Substitutions in a nanobody directed at a PRD domain-containing protein

The nanobody covered a mostly helical surface of a PRD domain-containing protein from Faecalibaculum rodentium, where nonpolar and aromatic side chains lay alongside several acidic ones. All structures and binding effects were computed predictions, and none was measured.

Target sequence: MLLWLKYTKYYIFNSATDRRKYMDRFQILLESGVIGQGTWEKTETVRTMLEQQLAPGDTLEMLLIHYAMALERQRRQEEIPALEAAVISEVMQDPRYQAASQLLSRIETETQCSFPVPEQQYLLVHLVNLMPA

Starting nanobody: EVQLVESGGGVVQPGGSLRLSCAASGSDFRPFFPAWYRQAPGKQRELVALITSSGSTKSADSVKGRFTISRVNAKDTVYLQMNSLRPEDTALYYCYMLYPNRWTMGPYWGQGTLVTVSS

Here is the predicted structure of the unmutated complex.
């Protein structure tokens, strides 16, 4: 598969330095043991799936880092506070919410994970912001 | 790393006006859902106003028509214009922003600025 051809616009348009910074971030996280190999592999599965319909860039990288960290928190049975009610209410009223919610469900299915509600809420903020207006 | 600093609170008579401001520092990323909350003594913190992802604004029913939230895109500064102030508006007012950073996304709160409305 020629996945790098799908990235040609991204590499040419975006600074190679910025792209390398995010790739270096995952390398740093993996080498330091903050994320495990399994988490990295699931994150790359999500990247491949999302780039079929969403543009690469900083917003996608931020989602992927958050996804990886959410997986590691789940492995360690670490909980996070739920998003403020008024904020999640606004996310749910966004016209992109239904598509973002469907995409989150696909992510969970493809990577065989089920996030607790607070983690889903933060992932939905990322996904809504990633989608075109 | 991200810090929010509120200012503009003070003592004002009923019917008066104040303008609160919140300056953000420590992030290159644009925040989501800038907002103002308030907490009166003995009450829970409540939303006062927020800016949605589309850029529109929403306000609590108790302050509609009197308070206006706004932002300055170039400076990551958020304002709350408070008009026709009432004694029940007396509270500690908090700036809120949902910031992505290099490793995660999370809520950030200022330390609060006190507004006292008394005759």
């Amino acid at each position: 598969m020629l996945l790098w051809l799908k990235y040609t616009k991204y590499y040419i348009f975006n600074s190679a330095t910025d792209r390398r910074k995010y790739m270096d971030r995952f390398q740093i996280l993996l080498e330091s043991g903050v994320i495990g190999q399994g988490t990295w592999e699931k994150t790359e599965t999500v990247r491949t799936m999302l780039e079929q319909q969403l543009a690469p860039g900083d917003t996608l990288e931020m989602l992927l880092i958050h996804y990886a960290m959410a997986l590691e928190r789940q492995r360690r049975q670490e909980e996070i506070p739920a998003l403020e009610a008024a904020v999640i209410s606004e996310v749910m009223q966004d016209p992109r919410y239904q598509a973002a919610s469907q995409l989150l469900s696909r992510i969970e299915t493809e990577t065989q994970c089920s996030f607790p509600v607070p983690e889903q809420q933060y992932l939905l903020v990322h996904l809504v912001n990633l989608m075109p207006a | 790393e991200v810090q929010l600093v509120e200012s503009g609170g003070g003592v004002v008579q009923p019917g008066g006006s104040l303008r609160l401001s919140c300056a953000a520092s420590g992030s290159d990323f644009r925040p989501f859902f800038p907002a103002w909350y308030r907490q009166a003594p003995g009450k829970q913190r409540e939303l006062v106003a927020l800016i949605t992802s589309s850029g529109s604004t929403k306000s609590a029913d108790s302050v509609k028509g009197r308070f206006t939230i706004s932002r300055v895109n170039a400076k990551d500064t958020v304002y709350l214009q408070m008009n026709s102030l009432r004694p029940e508006d007396t509270a500690l007012y908090y700036c809120y922003m949902l910031y992505p950073n290099r490793w995660t996304m999370g809520p950030y709160w200022g330390q609060g600025t006190l507004v006292t409305v008394s005759s």

Residues were numbered sequentially along each chain, without an antibody numbering scheme. Each mutant was built on, and compared with, the best design so far.

When the binder took on phenylalanine 33 to leucine in CDR1 and glycine 106 to arginine in CDR3, its predicted engagement was severely impaired. Binder Phe33 had packed against target Val87, Glu90 and Val91, while Gly106 grazed target Tyr122. The mutant could not be placed reliably, so either the lost ring or the added bulk might have been responsible.

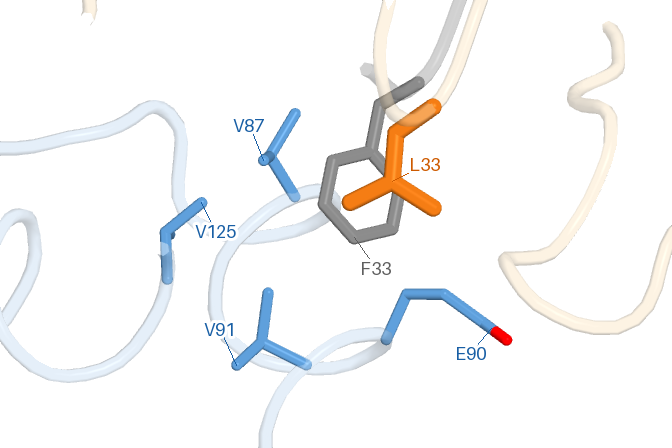
Phenylalanine 33 to leucine near target Val87, Glu90, Val91 and Val125, with the old side chain gray, the new one orange and target residues blue. Throughout, dashed lines are the polar contacts of just the one model drawn; some don't hold up in repeat predictions, and the text doesn't count them.

The pairing of leucine 50 to arginine in CDR2 with arginine 102 to glutamate in CDR3 greatly compromised predicted affinity. Binder Leu50 had rested against target Glu90, and Arg102 had only brushed target Arg25 and Ile65. Both new charges looked complementary to a neighbor, yet no dependable binding arrangement emerged, and neither substitution could be singled out.

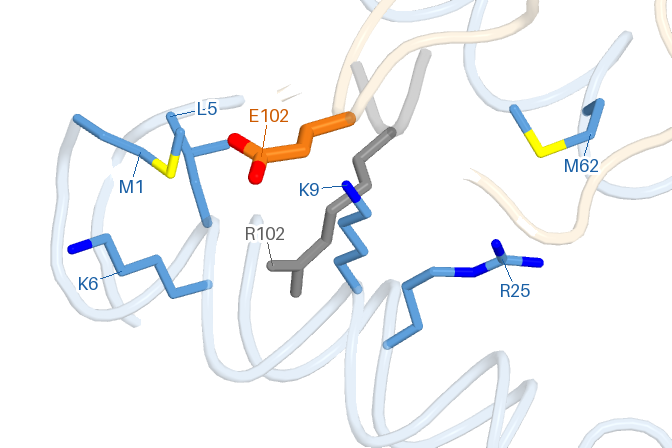
Arginine 102 to glutamate, with target Lys6, Lys9, Arg25 and Met62.

Per the model, leucine 98 to aspartate in CDR3 probably lowered affinity sharply. The leucine had nestled among target Leu83, Tyr122 and Val125, whereas the mutant's position on the target was uncertain. A carboxylate was presumably costly to strip of water in this hydrophobic patch.

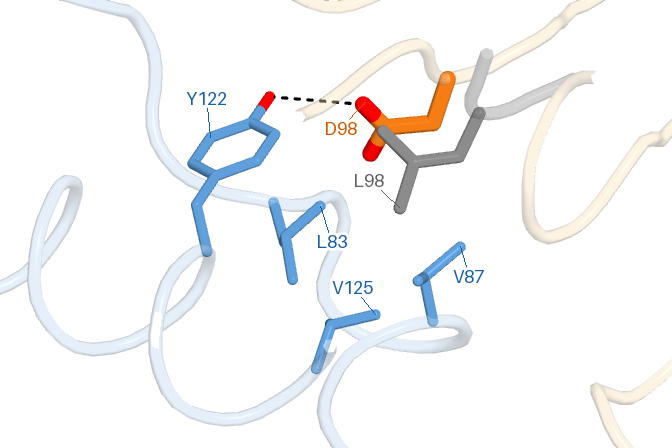
Leucine 98 to aspartate, with target Leu83, Val87, Tyr122 and Val125.

When the binder took on phenylalanine 33 to tyrosine, its predicted engagement was enhanced. The ring kept its contacts with target Val87, Glu90 and Val91 and also reached Val125. No new hydrogen bond appeared, suggesting that the longer side chain simply filled the site better. This mutant became the best design so far.

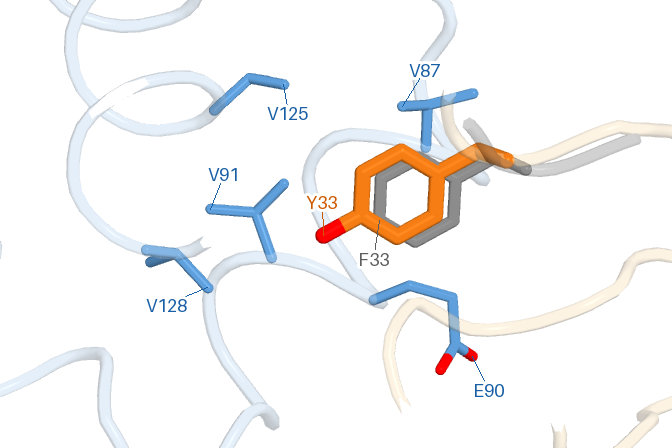
Phenylalanine 33 to tyrosine, with target Val87, Glu90, Val91, Val125 and Val128.

The proline 107 to tryptophan substitution in CDR3 heavily compromised predicted affinity. The indole retained proline's contact with target Tyr122 and added Pro81, but binder Arg102 now lay close to the like-charged target Arg25. Accommodating so large a ring may have shifted the loop unfavorably, and Pro107 was kept.

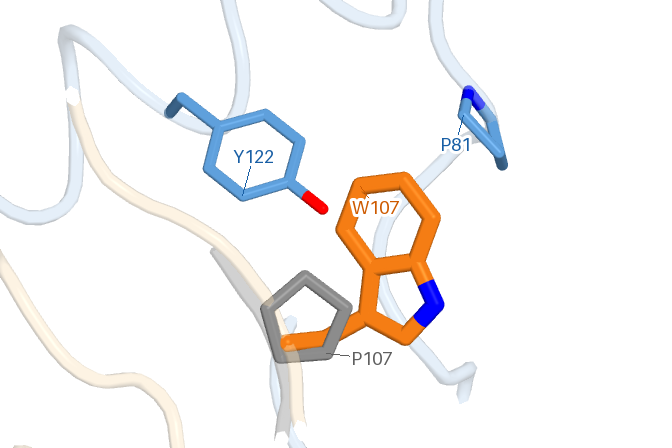
Proline 107 to tryptophan, with target Pro81 and Tyr122.

Per the model, lysine 58 to glutamine in CDR2 together with tyrosine 96 to arginine in CDR3 probably lowered affinity by a wide margin. Binder Lys58 had formed a salt bridge with target Glu90 and a hydrogen bond with Gln93, whereas glutamine merely skimmed target Ala86. Binder Arg96 paired with target Glu84 but gave up the tyrosine's packing on Glu84 and Val87. Elsewhere, binder Tyr37 gained a hydrogen bond to Glu84, while Leu47 and Leu98 lost target Ala86 and Leu83, respectively. The new polar contacts apparently could not offset these combined losses.

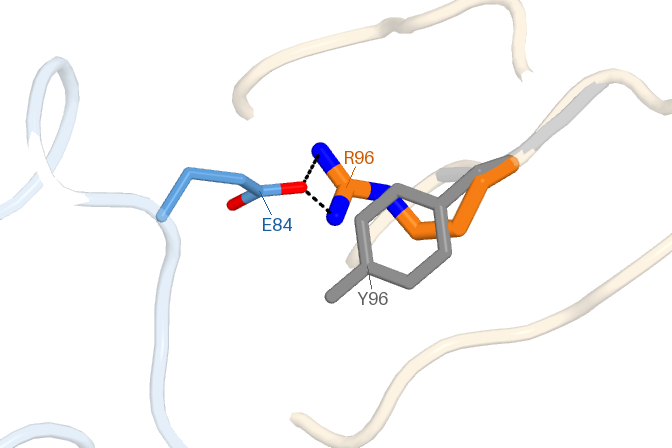
Tyrosine 96 to arginine beside target Glu84, with the old binder superimposed on the new pose.

When the binder took on leucine 98 to isoleucine, its predicted engagement was impaired, though less than with aspartate. Isoleucine still touched target Leu83 but lost Tyr122 and Val125, and a new contact between binder Tyr37 and target Glu84 did not compensate. The patch thus seemed to need leucine's shape as well as its hydrophobicity.

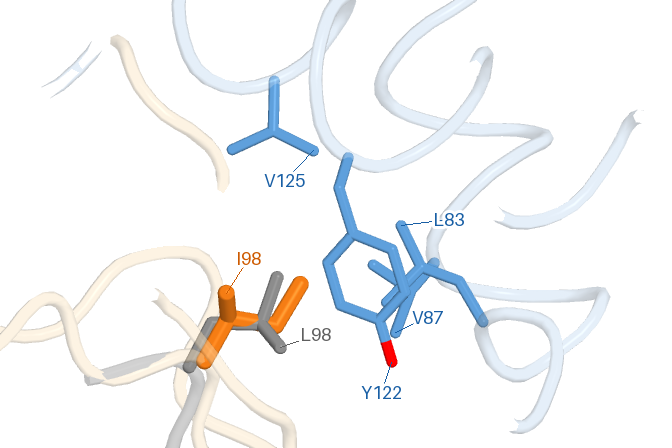
Leucine 98 to isoleucine, with target Leu83, Val87, Tyr122 and Val125.

The phenylalanine 29 to leucine substitution in CDR1 largely spared predicted affinity. Both side chains packed against target Met62, so an aromatic ring appeared dispensable there. With no clear gain, Phe29 was retained.

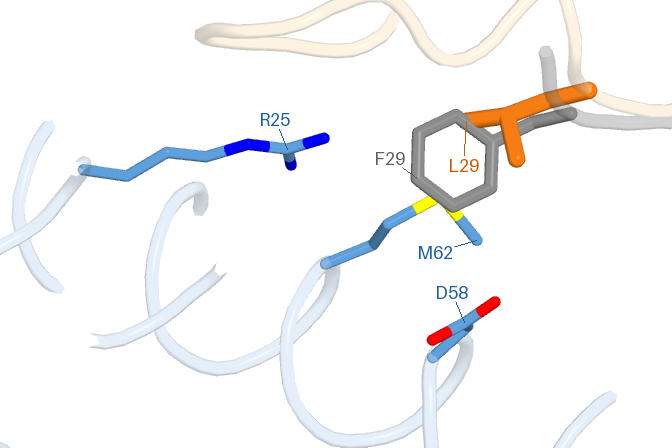
Phenylalanine 29 to leucine, with target Arg25, Asp58 and Met62.

Per the model, proline 100 to asparagine in CDR3 probably boosted affinity. Asparagine lay against target Met62 as proline had, so the local contacts did not explain the gain. Elsewhere, binder Tyr37, Leu50 and Thr52 picked up target Glu84, Ala86 and Glu90, respectively. Releasing proline's backbone constraint may have let the nanobody settle more closely. This mutant, carrying Tyr33 and Asn100, became the best design so far.

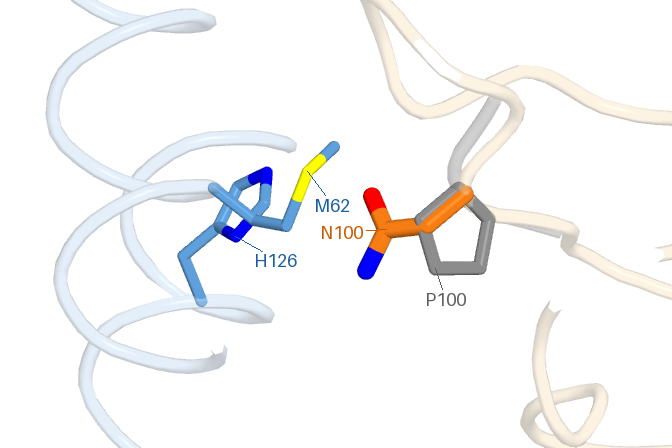
Proline 100 to asparagine, with target Met62 and His126.

When the binder took on tryptophan 103 to tyrosine in CDR3, its predicted engagement was roughly preserved. The smaller ring kept target Leu29 and exchanged Arg25 for Ile65, while binder Thr52 lost target Glu90. Either aromatic residue seemed able to cover this patch, and Trp103 stayed.

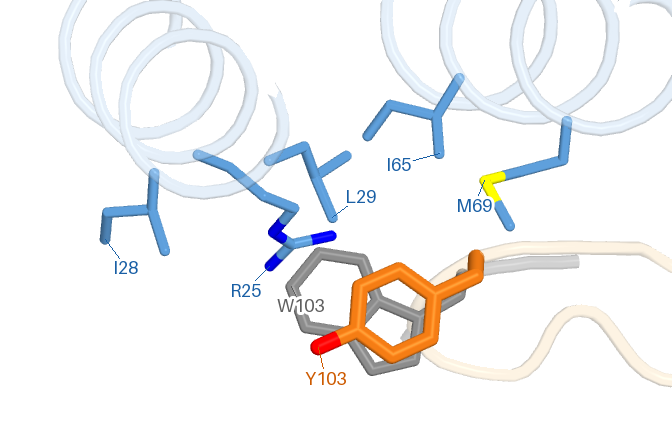
Tryptophan 103 to tyrosine, with target Arg25, Ile28, Leu29, Ile65 and Met69.

The arginine 102 to lysine substitution left predicted affinity about the same. Arginine had made only glancing contact with target Arg25, Met62 and Ile65. The lysine mutant packed on target Tyr7 and formed a backbone hydrogen bond with Arg25, but this charge-conserving exchange brought no evident advantage and was not adopted.

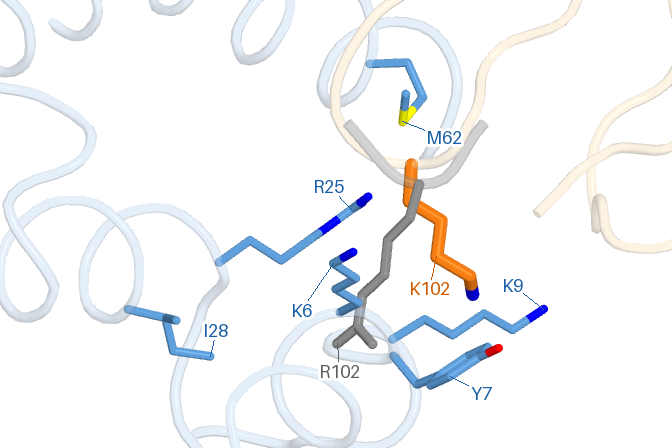
Arginine 102 to lysine, with target Tyr7, Arg25 and Met62.

Per the model, asparagine 100 to methionine combined with methionine 105 to tyrosine, both in CDR3, probably lowered affinity greatly. Binder Met100 scarcely reached target Met62. Binder Tyr105 packed on target His66, Tyr122 and His126, but lacked methionine's contact with Val125 and its backbone hydrogen bond to His66. Binder Leu50, Thr52 and Trp103 also lost contacts. The two larger side chains may have unseated the loop, although their effects could not be separated.

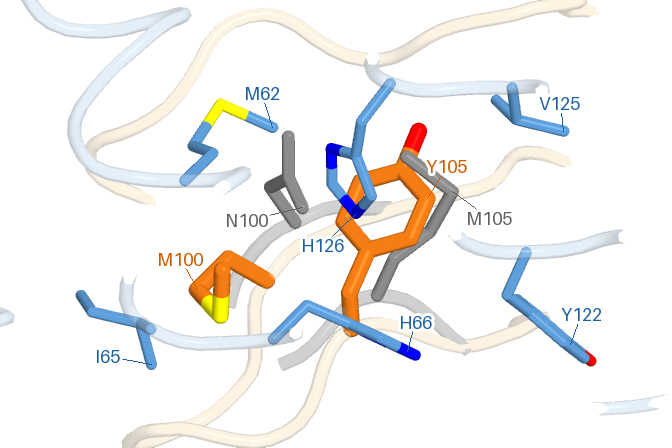
Asparagine 100 to methionine and methionine 105 to tyrosine, with target Met62, His66, Tyr122, Val125 and His126.

When the binder took on serine 53 to threonine in CDR2, its predicted engagement was essentially preserved. The hydrogen bond at this position moved from target Asp94 to Arg96, and binder Leu50 lost target Ala86. One polar partner apparently served about as well as the other, and Ser53 remained.

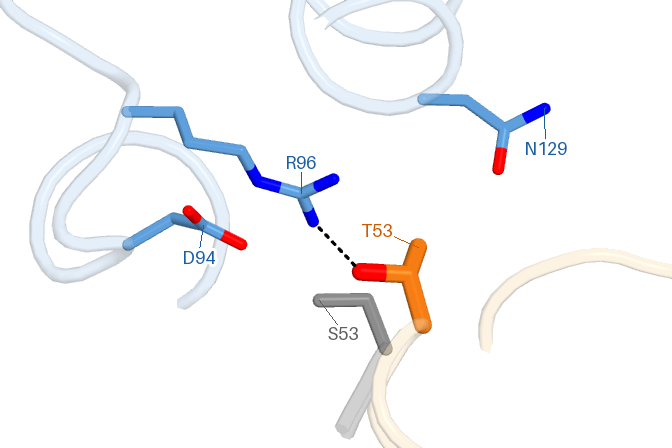
Serine 53 to threonine, with target Asp94, Arg96 and Asn129.

The pairing of threonine 104 to glycine with proline 107 to glutamine, both in CDR3, boosted predicted affinity. Glycine gave up threonine's hydrogen bond to target His66. Where proline had only packed on target Tyr122, glutamine also touched Leu83 and hydrogen-bonded to Tyr122 and to the backbone of Ala82 and Glu84. Binder Trp103 traded target Arg25 for Met69, and Thr52 lost target Glu90. A slender amide plausibly suited this loop's available backbone groups better than tryptophan had, but glycine's flexibility might also have contributed. Both substitutions entered the best design so far.

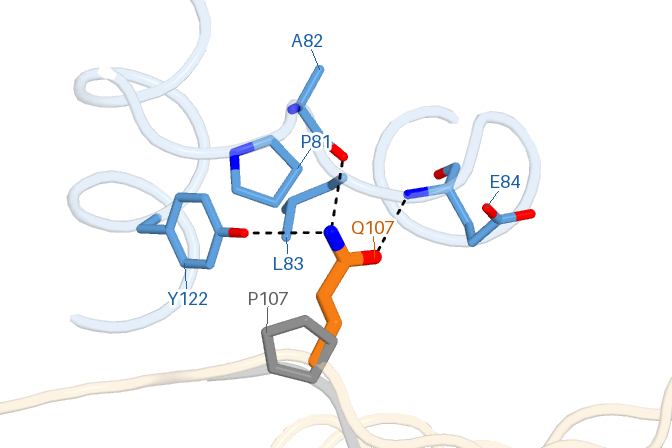
Proline 107 to glutamine, with target Pro81, Ala82, Leu83, Glu84 and Tyr122.

Per the model, serine 56 to arginine in CDR2 probably did little to affinity. Neither side chain made lasting contact with the target, although binder Thr52 regained target Glu90. The position appeared to lie outside the interface, and the substitution was not kept.

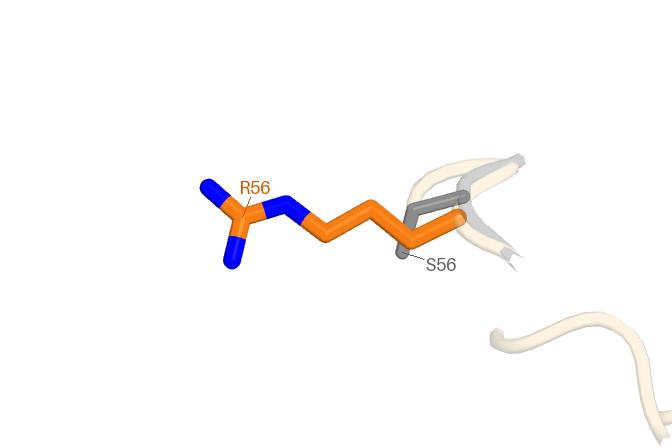
Serine 56 to arginine, with no target residue near enough to be drawn.

The best design overall carried phenylalanine 33 to tyrosine, proline 100 to asparagine, threonine 104 to glycine and proline 107 to glutamine. It had a confidently modelled interface and was predicted to bind far better than the starting nanobody.

Final nanobody: EVQLVESGGGVVQPGGSLRLSCAASGSDFRPFYPAWYRQAPGKQRELVALITSSGSTKSADSVKGRFTISRVNAKDTVYLQMNSLRPEDTALYYCYMLYNNRWGMGQYWGQGTLVTVSS

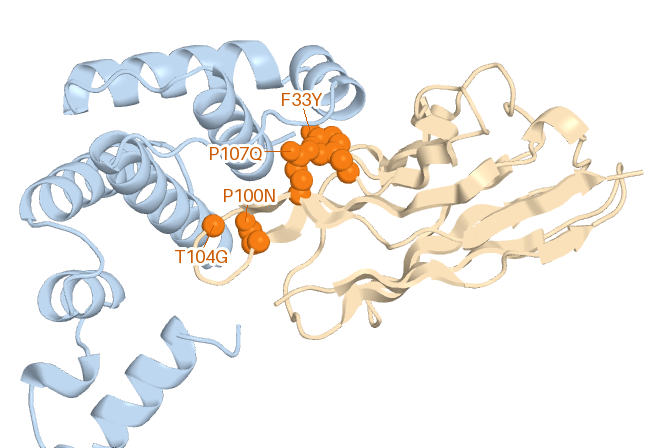
The final complex, with the target pale blue, the binder pale orange and side chains differing from the start as orange spheres.

Overall, the predictions favored close nonpolar packing around target Val87, Val91, Leu83 and Val125, supplied by tyrosine at binder position 33 and leucine at 98. They also favored asparagine at 100 beside target Met62, and glutamine at 107 bonding to the Ala82–Glu84 backbone, the latter tested only alongside glycine at 104. Binder Lys58 against target Glu90, Tyr96 against Glu84 and Val87, and Met105 against His66 and Val125 appeared worth keeping, although each was replaced only in a double mutant. Conservative exchanges were tolerated at binder positions 29, 53, 102 and 103, as was arginine at 56. The predictions disfavored aspartate or isoleucine at 98 and tryptophan at 107, and gave no support to adding a charge merely because an opposite one lay nearby.